# Designing a nanobody against an EGF-like domain-containing protein

Our target is an EGF-like domain-containing protein from Rhabditida, or possibly one domain of it: MGQRSSNTCTPEWQRLCRLENKKCHVDDEDVPQCGSCIEDHHPINGTCQPVQNGGNCADPAKNNCDVNAECIDVHPGHHFCTCKVGYIGDGMRCDGR

Our starting nanobody, numbered sequentially along the chain, is: QVQLVESGGGLVQAGGSLRLSCTASGRTSSIAVMAWFRQAPGKEREFLATVQWRNGNTYYMDSVKGRFTISRDKGKNTVYLQMDSLKPEDTAVYYCTAITTYRGVDYYWGQGTQVTVSS

This is the structural model for those sequences.
């Protein structure tokens, strides 16, 4: 059985999340959720799409994010940069604190 | 994690206005961007607008530019969508999303709020 009282990212939960190209994870309350995109996928226009689908984050000429920033594709041709935890800045320049 | 609660939807006559709100709770310090999407019956989910949480910079799709305004109140962890000059084709379920950068990039979605614009 292996239900919610044990490892809650069961194969069935993993399959459900994969339908949206997402990883299953267990949150702080031991509840399974579909979270971040699977490998080689990035959020584009609200869905997890292969990094090859033309997102700015995957294009070195368009990705202007600092090395210490996360790049977020929100819509094809529109991205944001935000500093990783432990860094401060506007995302295009991120400095240690 | 992040929980999102949307409000402000309803029935309005064409040419009217509505203001949607979406309040975030939980691990809100990791929010980098908040955005609005909508989904009309039989259509794919449509991106509308974003606001960068830290600096307030906005971006709009051409279909809503000039009619819709996204804004945020960091103190209330709330994003707004002011919708003016509403048309029947704006009828849809409107979704708030929060994009976070804690241990990677994640999307959190609200349950949606119905907007119906009558002719």
């Amino acid at each position: 059985m292996g239900q919610r009282s044990s490892n809650t990212c069961t194969p069935e939960w993993q399959r459900l999340c994969r339908l949206e190209n997402k990883k299953c994870h267990v949150d702080d309350e031991d509840v399974p959720q579909c979270g971040s995109c699977i490998e080689d996928h990035h959020p584009i226009n609200g869905t997890c799409q292969p990094v090859q689908n033309g997102g700015n984050c995957a294009d070195p000429a368009k990705n202007n994010c600092d090395v210490n920033a996360e790049c977020i594709d929100v819509h094809p041709g529109h991205h944001f940069c935000t500093c990783k935890v432990g860094y401060i800045g506007d995302g295009m320049r991120c400095d240690g604190r | 994690q992040v929980q999102l609660v949307e409000s402000g939807g309803g029935l309005v006559q064409a040419g009217g206005s509505l203001r949607l709100s979406c309040t975030a709770s939980g691990r809100t310090s990791s929010i980098a961007v908040m955005a609005w999407f909508r989904q009309a019956p039989g259509k794919e989910r449509e991106f509308l607008a974003t606001v960068q949480w830290r600096n307030g910079n906005t971006y709009y799709m051409d279909s809503v530019k000039g009619r819709f305004t996204i804004s945020r109140d960091k103190g209330k962890n709330t994003v707004y969508l002011q919708m003016d000059s509403l048309k029947p084709e704006d009828t849809a379920v409107y979704y708030c999303t929060a994009i976070t950068t804690y241990r990677g990039v994640d999307y959190y979605w609200g349950q949606g709020t119905q907007v119906t614009v009558s002719s």

Everything we say here about structures and binding comes from computational prediction, with no measurement behind it.

## Trial 1: A32->W/G104->T

We begin with A32->W/G104->T, in the nanobody's CDR1 and CDR3 loops, and the pair is predicted to diminish binding. Originally, A32 grazes target I72 and T82, and G104 grazes target E70. The mutant cannot be placed reliably on the target. Perhaps a larger side chain lacks room, but we cannot say which. The starting design remains the template, our best design so far.

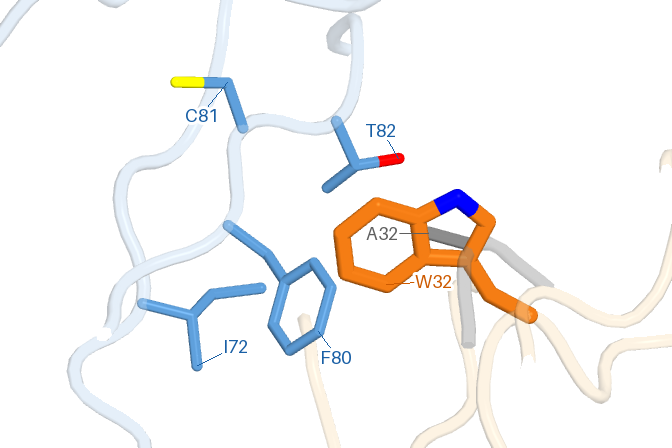
A32->W is shown near target I72, F80 and T82, with the old side chain gray, the new one orange and target residues blue. Throughout, dashed lines are the polar contacts of just the one model drawn; the description keeps to bonds found in a majority of the models.

## Trial 2: Y59->G/D106->N

With Y59->G/D106->N, predicted binding is essentially unchanged. In CDR2, Y59 rests against target H78, whereas glycine makes no lasting contact. In CDR3, D106 hydrogen-bonds to the backbone of target S36, whereas asparagine only brushes G35 and S36. In the nanobody framework, M61 leaves target H75 while F47 picks up H78, which may offset the losses. We keep the template.

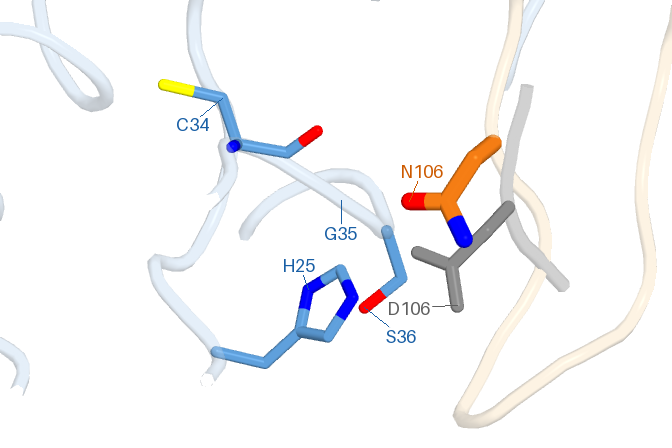
D106->N appears beside target C34, G35 and S36.

## Trial 3: R54->Q

R54->Q, in CDR2, is predicted to leave binding about where it is. The arginine hydrogen-bonds to target T82, and the shorter glutamine finds no regular partner. That bond seems to be worth little, as is common when water can replace it. The template stays.

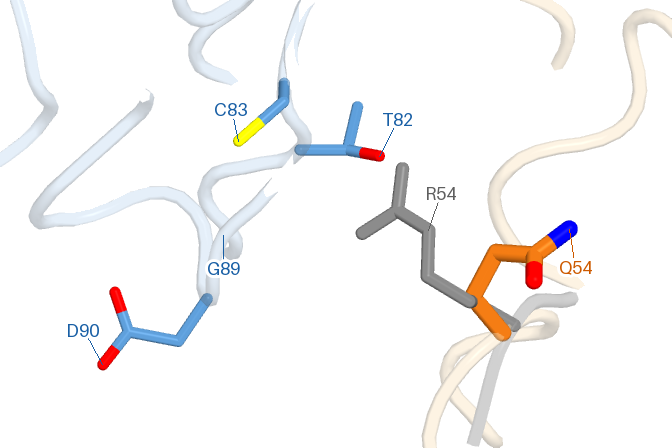
R54->Q is drawn with target T82, C83 and D90.

## Trial 4: Y107->F

Y107->F removes a hydroxyl from CDR3 and makes little difference to predicted binding. Tyrosine lies against target P43 and G46 and hydrogen-bonds to the backbone of D73. Phenylalanine keeps only G46, while nanobody F47 gains target H78. The hydroxyl looks dispensable, but we do not carry the mutation forward.

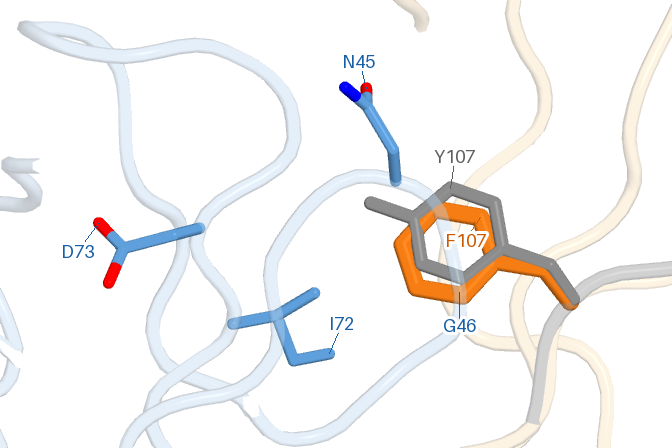
Y107->F is shown with target N45, G46, I72 and D73, the old binder overlaid on the new pose.

## Trial 5: V105->L

V105->L, also in CDR3, is predicted to boost binding. Both side chains press against target I72, and the longer leucine may fit that hydrophobic surface better. Two contacts also appear in CDR2: Q52 hydrogen-bonds to the backbone of target C81, and Y59 reaches target H75. Some of the gain may therefore come from how the whole nanobody settles. This becomes the template.

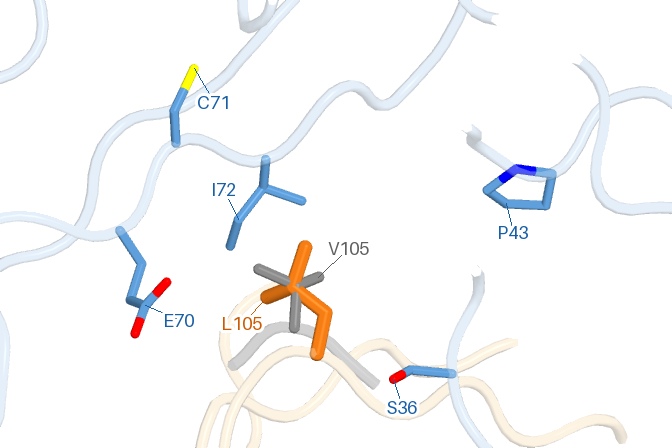
V105->L sits among target S36, P43, E70 and I72.

## Trial 6: L105->E

At the same position, L105->E is predicted to diminish binding. Leucine covers target I72, but with glutamate no dependable complex emerges. A likely reason is that a carboxylate pays to shed its water and gets little back from an isoleucine. Leucine stays.

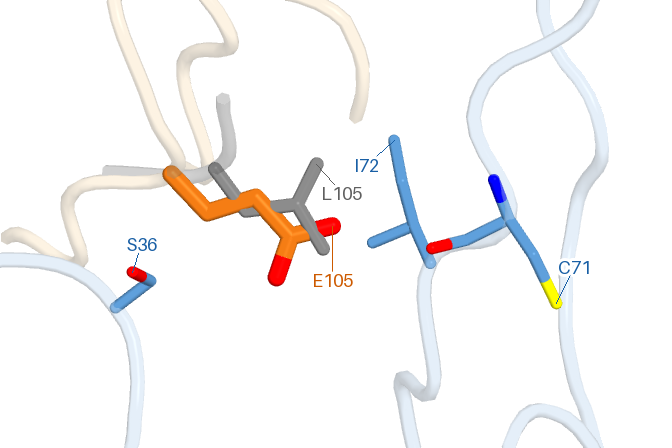
L105->E is seen with target S36, C71 and I72.

## Trial 7: Y59->W/Y107->E

Y59->W/Y107->E alters CDR2 and CDR3 together and is predicted to boost binding greatly. Each position keeps the partners it has in the template: target H75 and H78 for residue 59, and target P43 for residue 107.

Around them, the interface rearranges. Nanobody L105 forms a backbone-to-backbone hydrogen bond with target C37, and nanobody I99 and F47 reach target P43 and N45, respectively. Meanwhile, nanobody V33, T50 and T101 give up their respective packing against target I72, V74 and E70. Tryptophan's broader ring may suit the two histidines, but we cannot divide the credit. Both mutations enter the template.

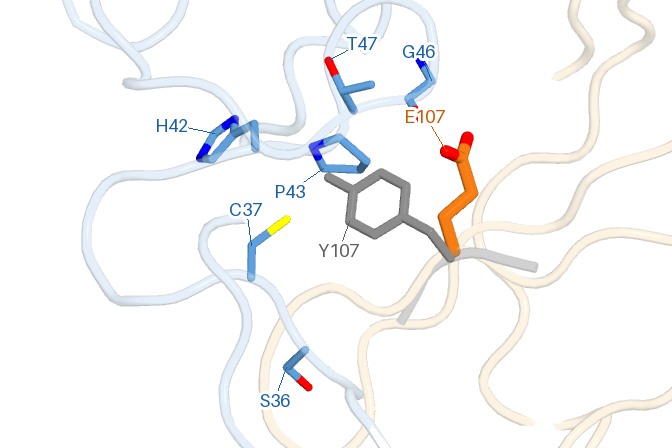
Y107->E is shown among target C37, H42, P43 and G46.

## Trial 8: Q52->E

Q52->E, in CDR2, is predicted to diminish binding sharply. Both residues touch target F80, but only glutamine hydrogen-bonds to the backbone of C81. Its amide can donate a hydrogen bond and a carboxylate cannot, which plausibly explains the drop. The bond from nanobody L105 to target C37 also disappears, and new contacts between nanobody R54 and target D90 do not make up the difference. We keep glutamine.

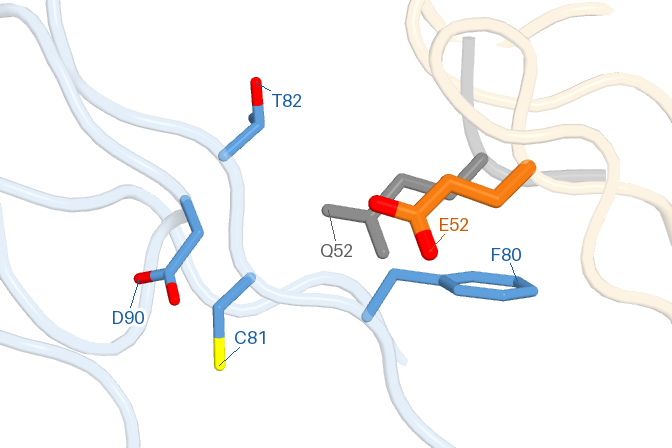
Q52->E appears with target F80, C81, T82 and D90.

## Trial 9: L105->P

Back in CDR3, L105->P is predicted to diminish binding severely. In this template, leucine nestles among target H42, P43, E70 and I72, with its backbone bonded to C37. Proline merely skims E70. It has no backbone NH, restricts the loop's shape and lacks leucine's reach, any of which could matter. The template is unchanged.

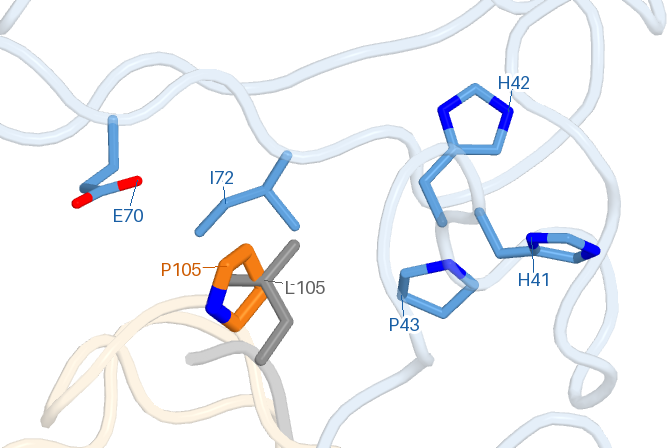
L105->P is drawn beside target H42, P43, E70 and I72.

## Trial 10: V33->F

Now take V33->F in CDR1, which is predicted to diminish binding by a wide margin. Valine fits against target V74 and F80, while the phenylalanine mutant has no convincing placement. Both side chains are hydrophobic, so we suspect the ring is too bulky. Valine remains.

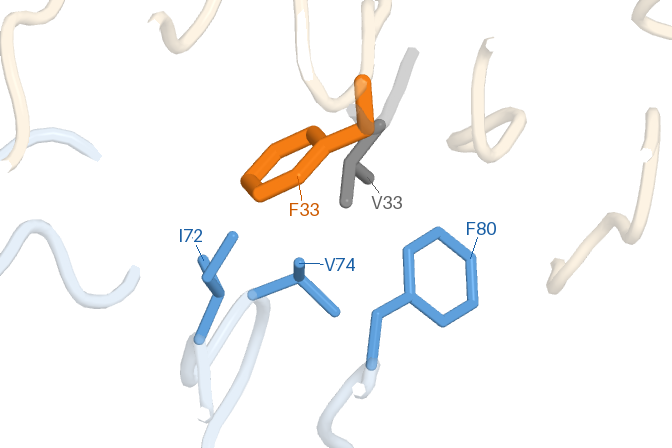
V33->F is shown with target I72, V74 and F80.

## Trial 11: G104->N

Adding a side chain in CDR3 with G104->N is predicted to diminish binding. Either residue only grazes target S36, so the direct contact explains little. Next door, however, nanobody L105 loses its bond to target C37, and nanobody D106 comes away from target G35. Glycine may permit a loop shape that positions these neighbors. We retain it.

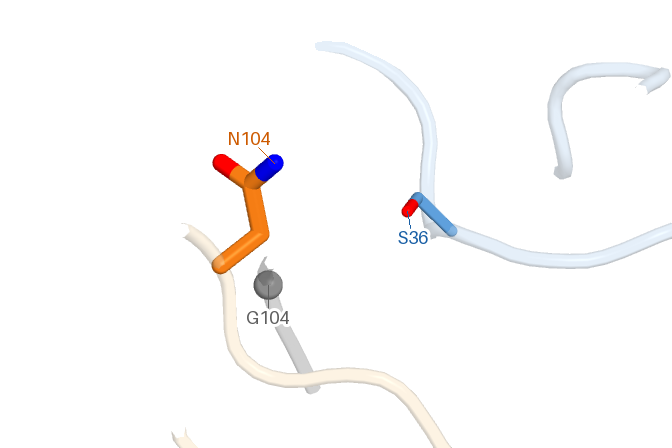
G104->N appears next to target S36.

## Trial 12: W59->S

W59->S, in CDR2, is predicted to diminish binding greatly. Tryptophan lies against target H75 and H78. Serine trades that packing for a hydrogen bond to H78, and nanobody M61 loses target H75 as well. A broad ring seems valuable in this template, although glycine is tolerated in trial 2, in a different background and alongside another mutation. W59 stays.

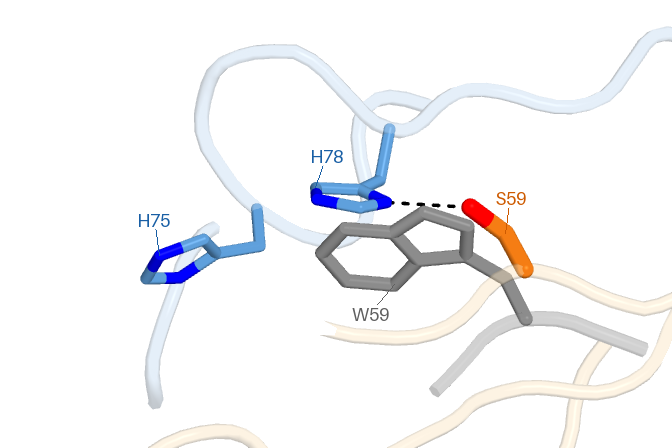
W59->S is seen with target H75 and H78.

## Trial 13: I99->S

I99->S, near the start of CDR3, is predicted to diminish binding steeply. Isoleucine bridges target P43 and I72, and with serine the binding arrangement becomes uncertain. A small polar side chain probably leaves that nonpolar patch unfilled. We stay with the template.

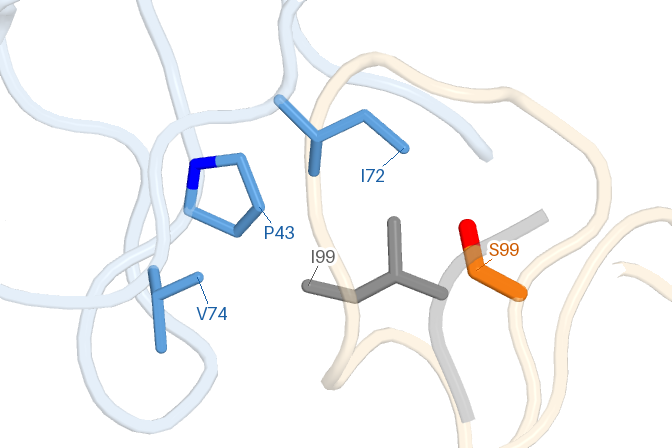
I99->S is drawn with target P43, I72 and V74.

## Trial 14: I99->F

What about a larger residue? I99->F is predicted to diminish binding heavily too. In place of isoleucine's fit against target P43 and I72, we again have no trustworthy complex to inspect. Together, the two mutations suggest that shape matters here as well as hydrophobicity. Isoleucine stays.

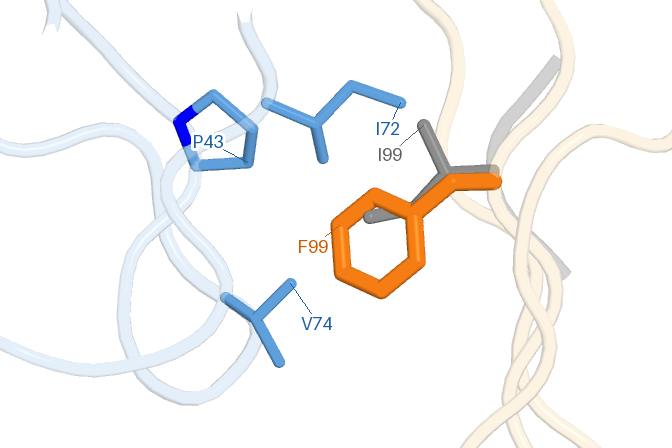
I99->F is shown near target P43, I72 and V74.

## Trial 15: T101->S

Removing a methyl group from CDR3 with T101->S is predicted to diminish binding. Threonine lightly touches target E70, I72 and T82. Serine loses the touch on I72, and nanobody F47 separates from target N45. The methyl may help with packing or loop shape, though such faint contacts hardly settle the question. We keep threonine.

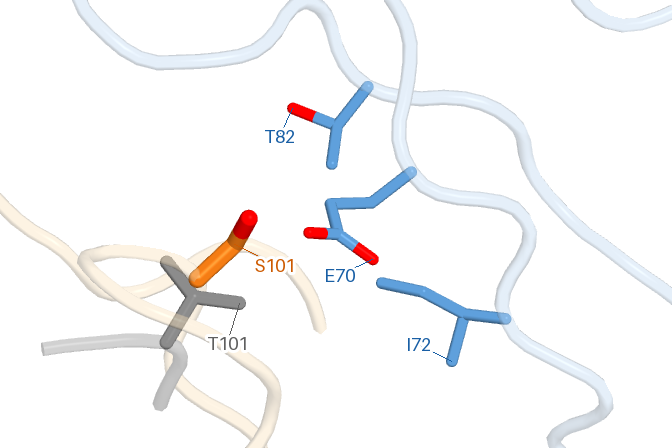
T101->S appears among target E70, I72 and T82.

## Trial 16: E107->V

E107->V, in CDR3, is predicted to boost binding. Glutamate rests on target P43, whereas valine covers both P43 and G46. In the nanobody framework, W109 gains a hydrogen bond to the backbone of target G46, although F47 loses target N45. A compact, uncharged side chain may sit more comfortably than glutamate on this proline and glycine surface. We adopt the mutation.

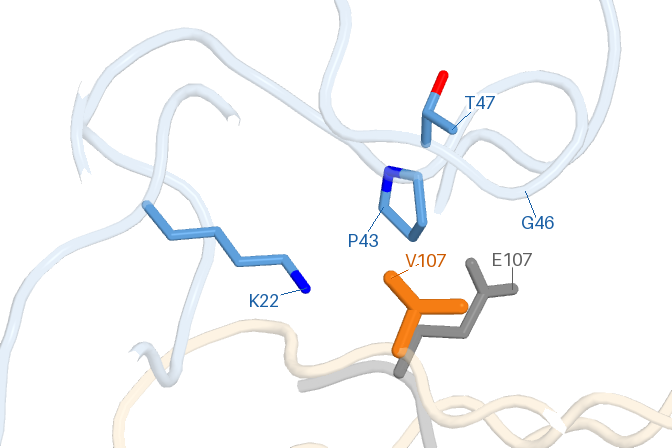
E107->V is drawn with target K22, P43, G46 and T47.

## The design with Y59->W/V105->L/Y107->V

Our best design carries Y59->W/V105->L/Y107->V, which together are predicted to boost binding greatly over the start, with a confidently modelled interface.

Its sequence is: QVQLVESGGGLVQAGGSLRLSCTASGRTSSIAVMAWFRQAPGKEREFLATVQWRNGNTWYMDSVKGRFTISRDKGKNTVYLQMDSLKPEDTAVYYCTAITTYRGLDVYWGQGTQVTVSS

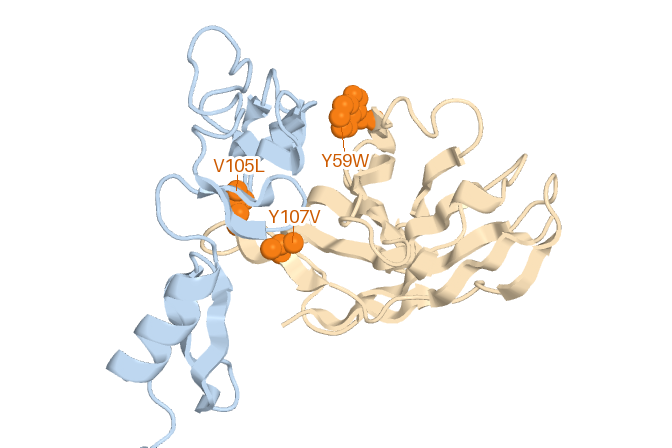
The whole complex shows the target in pale blue and the nanobody in pale orange, with the side chains of Y59->W/V105->L/Y107->V as orange spheres.

## What this target wants from a binder

The predictions favor medium-sized aliphatic side chains in CDR3. Nanobody I99 and L105 share target P43 and I72, and nanobody V107 extends the cover to target G46. The loop's backbone also takes part, with L105 bonded to target C37, and glycine at 104 and threonine at 101 are preferred over the alternatives tried.

Across the rest of the site, the predictions favor a small hydrophobic residue at nanobody position 33, against target V74 and F80. They favor a hydrogen-bond donor, glutamine, at 52 for the backbone of target C81, and a broad aromatic ring at 59 against target H75 and H78. The hydrogen bonds of nanobody R54 and the original Y107 appear expendable.

The changes to avoid, as far as these predictions go, are negative charge at 52 or 105, proline at 105, bulky rings at 33 or 99, and shrinking W59 or I99 to serine.